Our target is a protein adenylyltransferase, with this sequence: MQTARVRTLEDVQKILRAHRKELSEKYGVKRIGVFGSYSRNEQRPDSDVDILVEFKQPVGLIEFIRLQKYLEELLGVRVDLVTKGALKRRIRERILKEVKYV

Our starting binder is a nanobody, numbered sequentially along its chain: EVQLVESGGGLVQPGGSLRLSCAASGFTSGPYPLIGWVRRAPGKGEELVARIIPILDSTYYADSVKGRFTISADISKNTAYLQMNSLRVEDTAVYYCARSPHLTDDYRLFDIWGQGTLVTVSS

A model of the two together, with the target as the first chain:
């Protein structure tokens, strides 16, 4: 089991803030936030980190997957990466209310 | 450009102590949050001895050194330390400092490496 990893919302926020420039310049990220169990402090050791991303300009599938892999490497855990458009309408309001942007 | 400079190696008797230092220049701690020490002994493979992620207050120690070695960092000096106490002959190795932008226990993926410093534990 990997021990070099984030464990809390605060850990995730610290790492993402430290890499904000690269996220913006290399990956086109406009805004990035955490939702799901990490945002509610309900995560388990095997929980994925749920991340909501907004891009400056639309990205293709390859760029999206590259960002997801980059985030997994940065955080040491699996990442569920999602855009607003990928959220079903009924859950979108709930997620947007709970998301903790960086 | 990022460079790591190790110091503090040498010859010491069993039971003795040494403190290794790893000073970094040319970067901030933000892009490389993970700092580790990896050792290589003659006739043996490489071993991740310890690593620290200062921004997360997170440390790891190999079972072979728990209770004897302590890793620490001084963020203001951009320097990491490995305090090695109760040294044994089997601790004899070249010790390498390394840093990574990614959080991983797989030291083979660490990005930036020092040149190594020799620690010899012998009577």

Every structure and every effect on binding here is a computed prediction, not a measurement.

## Mutant 1: Ile55 and Asp105

We begin by changing binder Ile55 to Trp and Asp105 to Tyr. Ile55, in CDR2, contacts target Lys14 and Ile15, while Asp105, in CDR3, touches target Gln2 and hydrogen-bonds to Thr3 and Ala4.

In this mutant, the predicted interaction is about as good as before, so the start remains our working design. The pose, however, is different: Trp55 meets target Leu61, and Tyr105 meets target Arg78 and Asp80. We therefore learn little about either substitution at the original site.

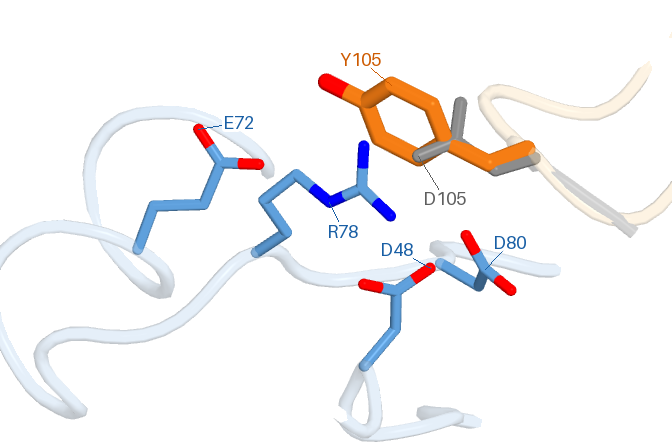
Asp105 to Tyr near target Arg78 and Asp80, with the old binder laid onto the new pose, the old side chain gray, the new one orange and target residues blue. Only one of the repeated predictions is pictured each time, with dashes for its possible hydrogen bonds; some don't hold up in repeat predictions, and the text doesn't count them.

## Mutant 2: Ser58

Next we change Ser58 to Tyr in CDR2, where the serine only grazes target Thr3.

The substitution appears beneficial to predicted binding, and we keep it. Tyr58 lies against target Arg7 and Asp11 and hydrogen-bonds to Asp11. Its reach probably outweighs two losses: binder Pro33 eases off target Ile15, and binder Ile55 gives up its backbone hydrogen bond to target Lys14.

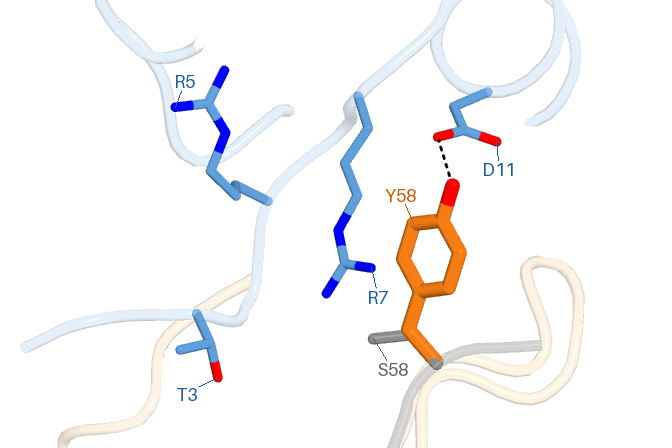
Ser58 to Tyr, with target Thr3, Arg7 and Asp11.

## Mutant 3: Pro31

In CDR1, Pro31 rests on target Ala18 and His19. We change Pro31 to Ser.

What follows for binding is a predicted impairment, so proline stays. The Ser31 backbone hydrogen-bonds to target His19, and binder Ile55 regains its bond to target Lys14. Those bonds apparently cannot replace proline's nonpolar contact or its stiffening of the loop.

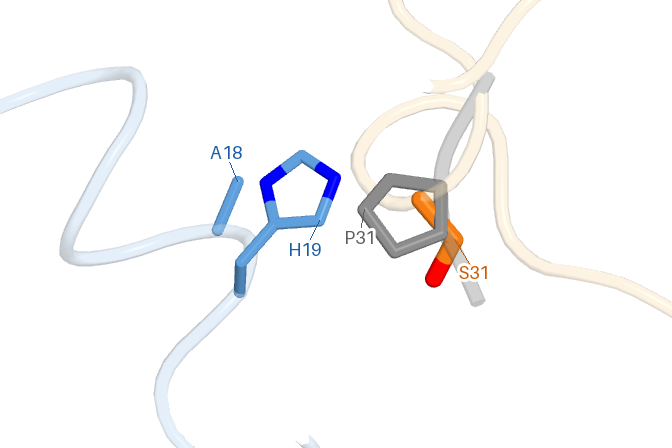
Pro31 to Ser, beside target Ala18 and His19.

## Mutant 4: Leu56

Now consider Leu56 to Asp. This CDR2 leucine sits against Asp11, Lys14 and Ile15 on a target helix.

In the Asp56 mutant, the modelled interaction is greatly weakened, and we keep leucine. No reliable pose emerges, but we can suspect two costs: lost hydrophobic cover for target Ile15, and a negative charge beside target Asp11.

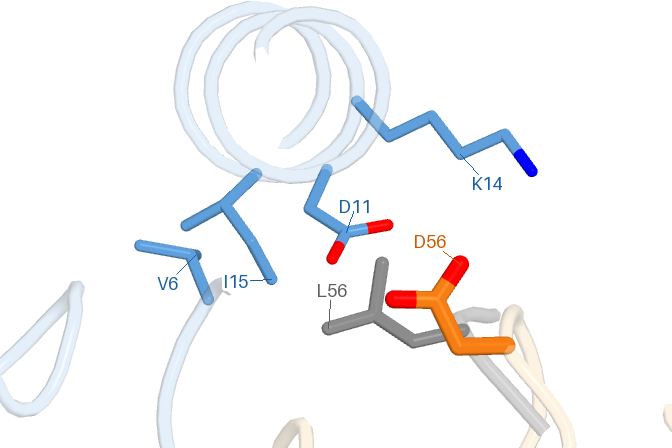
Leu56 to Asp, laid onto the earlier pose, with target Asp11, Lys14 and Ile15.

## Mutant 5: Pro33 and Ile55

Here we pair binder Pro33 to Met with Ile55 to Glu. Pro33, in CDR1, just brushes target Ile15, while Ile55 leans on target Lys14 and Ile15.

The pair appears highly detrimental to predicted binding and is dropped. The binder has no convincing placement. You might expect glutamate to suit a lysine, but it may sit poorly against nonpolar Ile15. We cannot separate that from the methionine's effect.

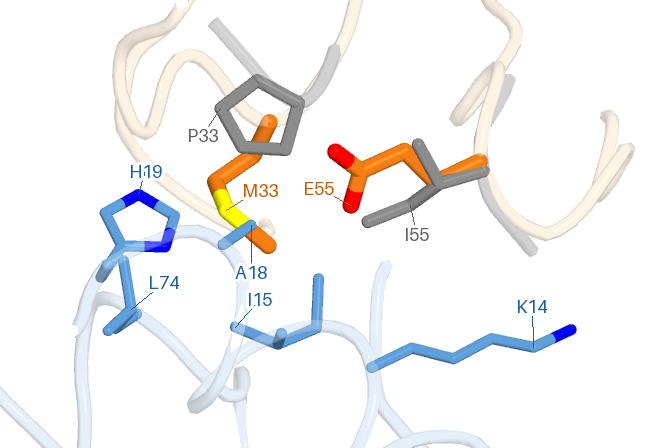
Pro33 to Met and Ile55 to Glu, overlaid on the earlier pose near target Lys14, Ile15 and His19.

## Mutant 6: Arg51

Arg51, in CDR2, hydrogen-bonds to the side chain and backbone of target Thr3 and touches Ala4. We change Arg51 to Ala.

A large impairment of computed binding follows, so arginine stays. There is no dependable pose to inspect. Alanine lacks both the reach and the hydrogen-bonding groups, which suggests that arginine helps hold the target's N-terminal loop.

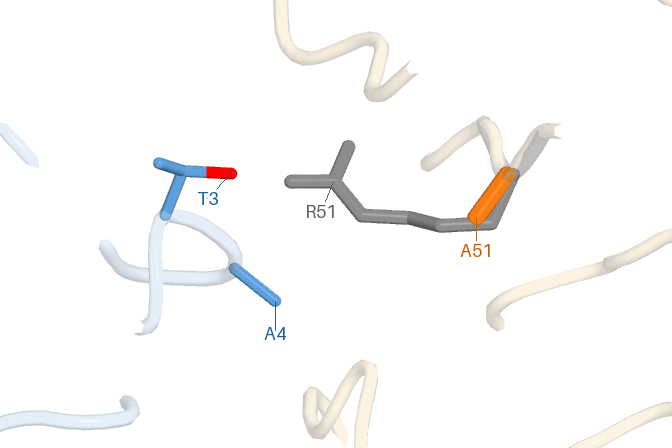
Arg51 to Ala, placed on the earlier pose beside target Thr3 and Ala4.

## Mutant 7: Tyr58

What about binder Tyr58 to Ala? The tyrosine contacts target Arg7 and hydrogen-bonds to Asp11.

In this mutant, the predicted interaction is much weaker, and we retain tyrosine. The complex has no clear arrangement. Losing the ring and hydroxyl plausibly hurts, but the starting design finds a pose with only serine here, so those contacts do not fully explain the size of the drop.

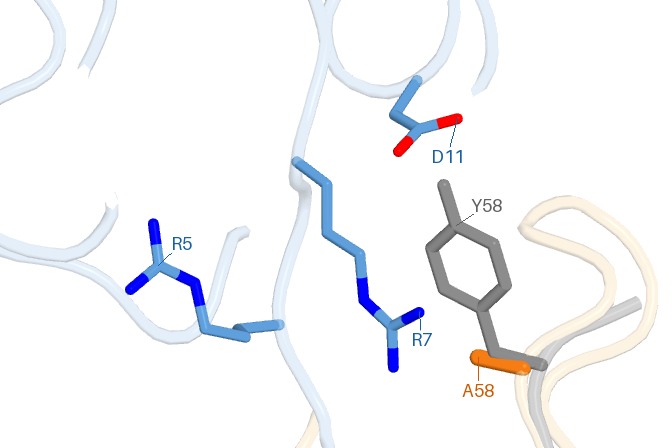
Tyr58 to Ala, superimposed on the earlier pose with target Arg7 and Asp11.

## Mutant 8: Ile55 and Leu103

We now change binder Ile55 to Gly and Leu103 to Trp. Ile55 covers target Lys14 and Ile15. Leu103, in CDR3, nestles among target Ala4, Arg5, Leu74 and Leu75, its backbone bonding to Gln2 and Glu73.

Together they appear very damaging to modelled binding, and neither is kept. No trustworthy pose results. Glycine removes a nonpolar side chain and tryptophan may crowd its neighbours, so either could be responsible.

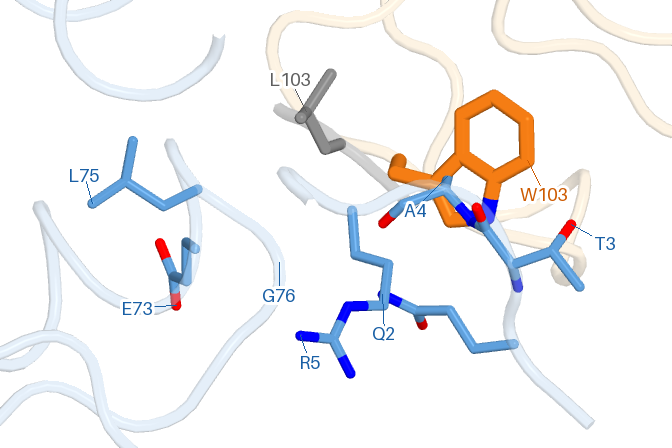
Leu103 to Trp, laid onto the earlier pose among target Ala4, Arg5, Glu73 and Leu75.

## Mutant 9: Ile55

This time we change binder Ile55 to Trp alone, at its contact with target Lys14 and Ile15.

What follows is a severe loss of predicted binding, so isoleucine stays. The binder's placement is uncertain. Hydrophobicity alone seems insufficient here, and the ring may be too bulky. Remember that the tie in mutant 1 involves another substitution and a different pose.

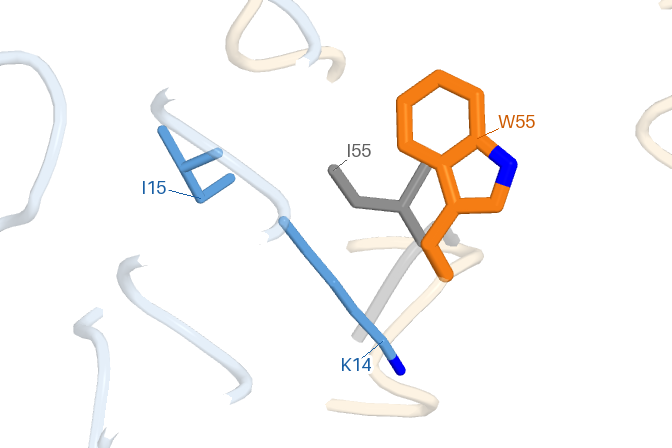
Ile55 to Trp, overlaid on the earlier pose at target Lys14 and Ile15.

## Mutant 10: Pro33 and His102

Take binder Pro33 to Leu together with His102 to Lys. Pro33 hardly reaches target Ile15, and His102, in CDR3, rests against target Glu73.

In this mutant, the predicted interaction is greatly strengthened, and both substitutions enter the working design. Leu33 contacts target Ile15, His19 and Leu74, and Lys102 forms a salt bridge with target Glu73, although binder Pro31 loses target Ala18. Hydrophobic filling and charge pairing may both help, but we cannot divide the credit.

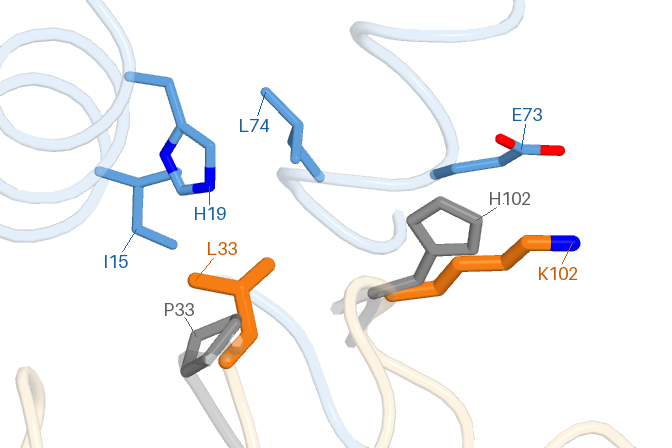
Pro33 to Leu and His102 to Lys, with target Ile15, His19, Glu73 and Leu74.

## Mutant 11: Ile55

We return to the binder's contact with target Lys14 and Ile15 and change Ile55 to Asp.

This appears strongly detrimental to computed binding, and we discard it. No credible pose is found. With tryptophan also faring badly on its own, the likely preference is a medium-sized nonpolar side chain, despite the nearby positive charge.

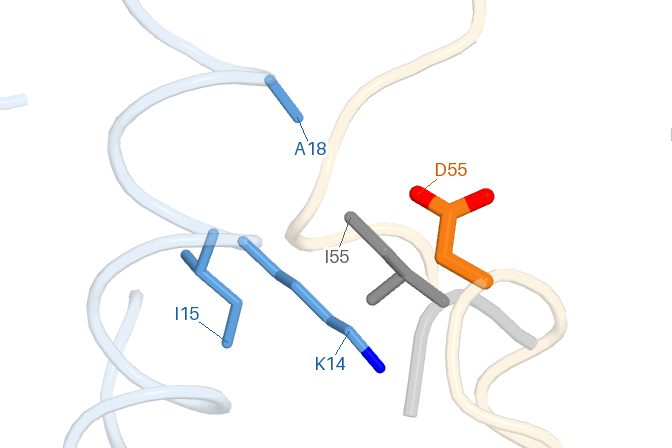
Ile55 to Asp, set on the earlier pose with target Lys14, Ile15 and Ala18.

## Mutant 12: Pro31

Binder Pro31 now touches only target His19. We change Pro31 to Tyr.

What follows is essentially no net effect on predicted binding, so proline remains. Tyr31 contacts target Ala18 and His19, but binder Leu33 loses its hold on His19. The gain and the loss may simply cancel.

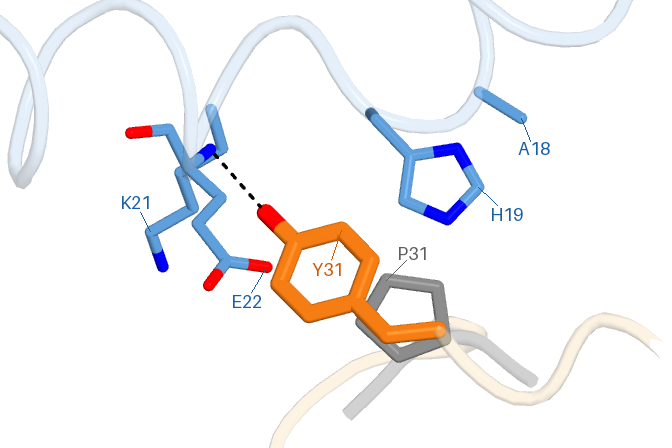
Pro31 to Tyr, with target Ala18, His19, Lys21 and Glu22.

## Mutant 13: Thr59

Next comes Thr59 to His in CDR2. The threonine makes only glancing contact with target Gln2.

In the His59 mutant, the modelled interaction is preserved, and the working design stays as it is. Histidine also just skims Gln2, so this position probably contributes little direct contact.

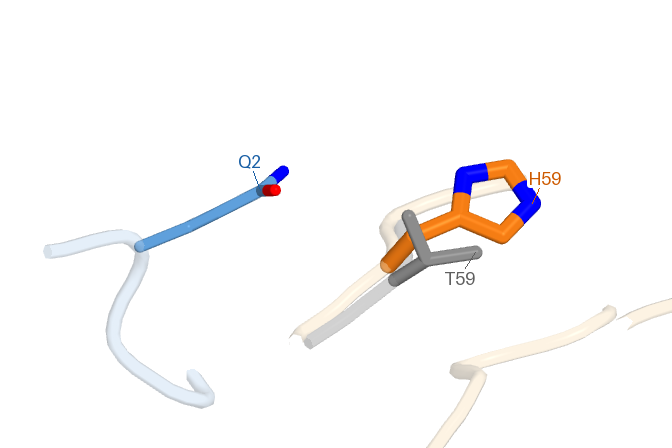
Thr59 to His, near target Gln2.

## Mutant 14: Leu56 and Thr59

We combine binder Leu56 to Arg with Thr59 to Asn. Leu56 lies on target Asp11, Lys14 and Ile15, while Thr59 scarcely meets target Gln2.

The combination appears very harmful to predicted binding and is set aside. It yields no well-defined pose. Given mutants 4 and 13, we might suspect the loss of leucine, or a positive charge beside target Lys14, but neither substitution is tested alone.

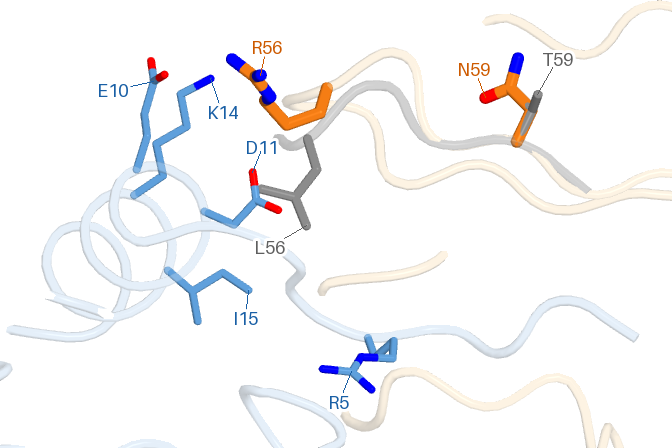
Leu56 to Arg and Thr59 to Asn, laid onto the earlier pose with target Asp11, Lys14 and Ile15.

## Mutant 15: Pro31 and Tyr58

Now we change binder Pro31 to Tyr and Tyr58 to Trp. Pro31 touches target His19, and Tyr58 engages target Arg7 and Asp11.

The result is a large predicted impairment of binding, and we keep neither. Trp58 still touches target Asp11 but trades that hydrogen bond and the Arg7 contact for target Gln2 and Arg5. Tyr31 finds no consistent partner, binder Leu33 loses target His19, and binder Ile55 gains target Ala18. Since Tyr31 alone is neutral, tryptophan is the likelier cause.

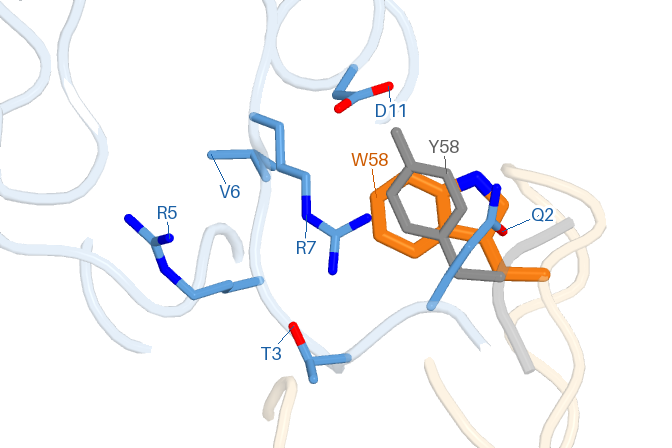
Tyr58 to Trp, with target Gln2, Arg5, Arg7 and Asp11.

## Mutant 16: Lys102 and Leu103

In CDR3, we change Lys102 to Arg and Leu103 to Trp. Lys102 pairs with target Glu73, and Leu103 sits among target Ala4, Arg5, Leu74 and Leu75.

In this mutant, the computed interaction is sharply weakened, so we pass on it. Yet Arg102 keeps the salt bridge, and Trp103 adds target Val6, Ile15 and Gly76, plus a hydrogen bond to Ala4. The cost may lie with displaced neighbours: binder Ile53 and Asp105 lose interactions with target Ala4, and binder Leu33 loses target His19.

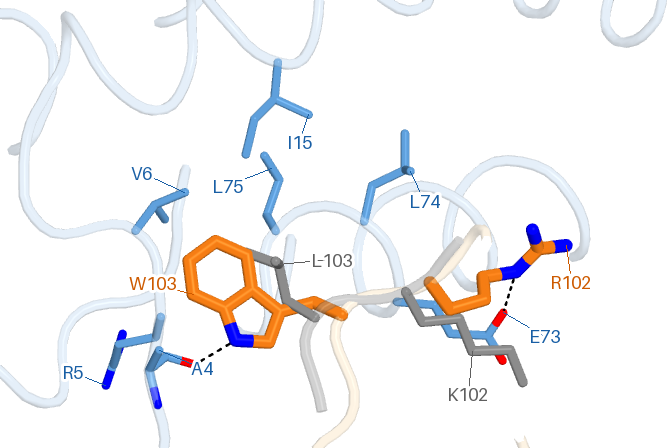
Lys102 to Arg and Leu103 to Trp, with target Ala4, Val6, Ile15 and Glu73.

## Mutant 17: Gly30 and Phe110

Consider Gly30 to Thr in CDR1 with Phe110 to Tyr in CDR3. Neither original residue consistently touches the target.

The pair appears beneficial to predicted binding, and both join the working design. Neither new residue makes a lasting target contact, although binder Leu103 now reaches target Gly76. An effect on loop shape is possible, but the contacts do not really explain the gain.

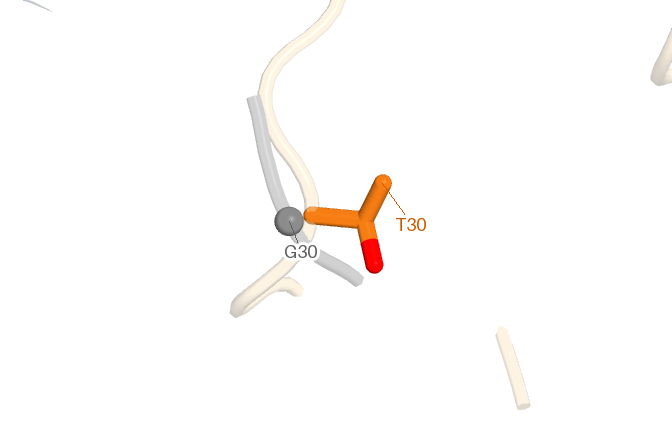
Gly30 to Thr, with no target residue close enough to draw.

## Mutant 18: Ile53 and Leu103

We change binder Ile53 to Phe and Leu103 to Asn. Ile53, in CDR2, touches target Ala4, and Leu103 contacts target Ala4, Arg5 and Leu74 through Gly76.

What follows is a major impairment of modelled binding, so both are dropped. Phe53 adds target Ile15, and Asn103 hydrogen-bonds to the target's Ala4 backbone but leaves Arg5, Leu74 and Leu75. Binder Leu33, Ile55 and Tyr58 also lose contacts. A polar group in a nonpolar recess, crowding by the ring, or both could account for this.

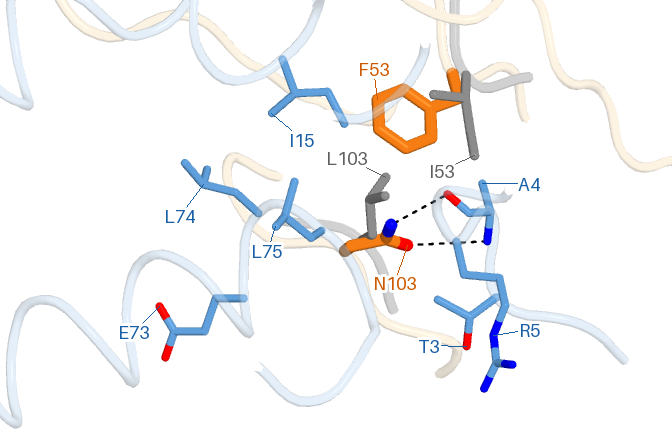
Ile53 to Phe and Leu103 to Asn, with target Ala4, Ile15, Leu74 and Leu75.

## What this target wants

The best design overall carries Gly30 to Thr, Pro33 to Leu, Ser58 to Tyr, His102 to Lys and Phe110 to Tyr. It is predicted to bind far better than the start, with a confidently modelled interface.

Here is its sequence: EVQLVESGGGLVQPGGSLRLSCAASGFTSTPYLLIGWVRRAPGKGEELVARIIPILDYTYYADSVKGRFTISADISKNTAYLQMNSLRVEDTAVYYCARSPKLTDDYRLYDIWGQGTLVTVSS

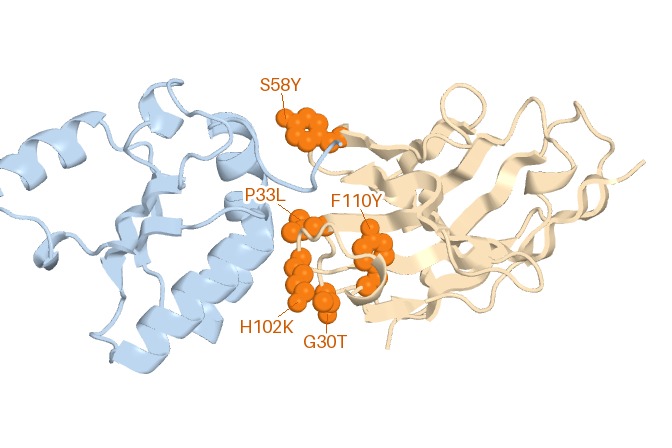
The final complex, with the target pale blue, the binder pale orange and the side chains that differ from the start as orange spheres.

Along the target helix from Asp11 to His19, the predictions favor moderately sized nonpolar binder residues: Pro31, Leu33, Ile55 and Leu56. Beside them, they favor Tyr58, whose ring and hydroxyl suit target Arg7 and Asp11.

In CDR3, they favor a positive Lys102 opposite target Glu73, and Leu103 between the target's N-terminal loop and its Leu74 and Leu75. Binder Arg51, Ile53 and Asp105 meet that loop at Ala4, and Arg51 is worth retaining. Thr30 and Tyr110 are favored as a pair, for unclear reasons, while binder positions 31 and 59 tolerate tyrosine and histidine, respectively, without gain.

The predictions argue against charges at binder positions 55 and 56, alanine at 51 or 58, serine at 31, and tryptophan at 55 in this pose. On the weaker evidence of paired substitutions, they also disfavor tryptophan at 58 or 103 and asparagine at 103. Throughout, they seem to prefer a side chain that fits alongside its neighbours to one that gains contacts at their expense.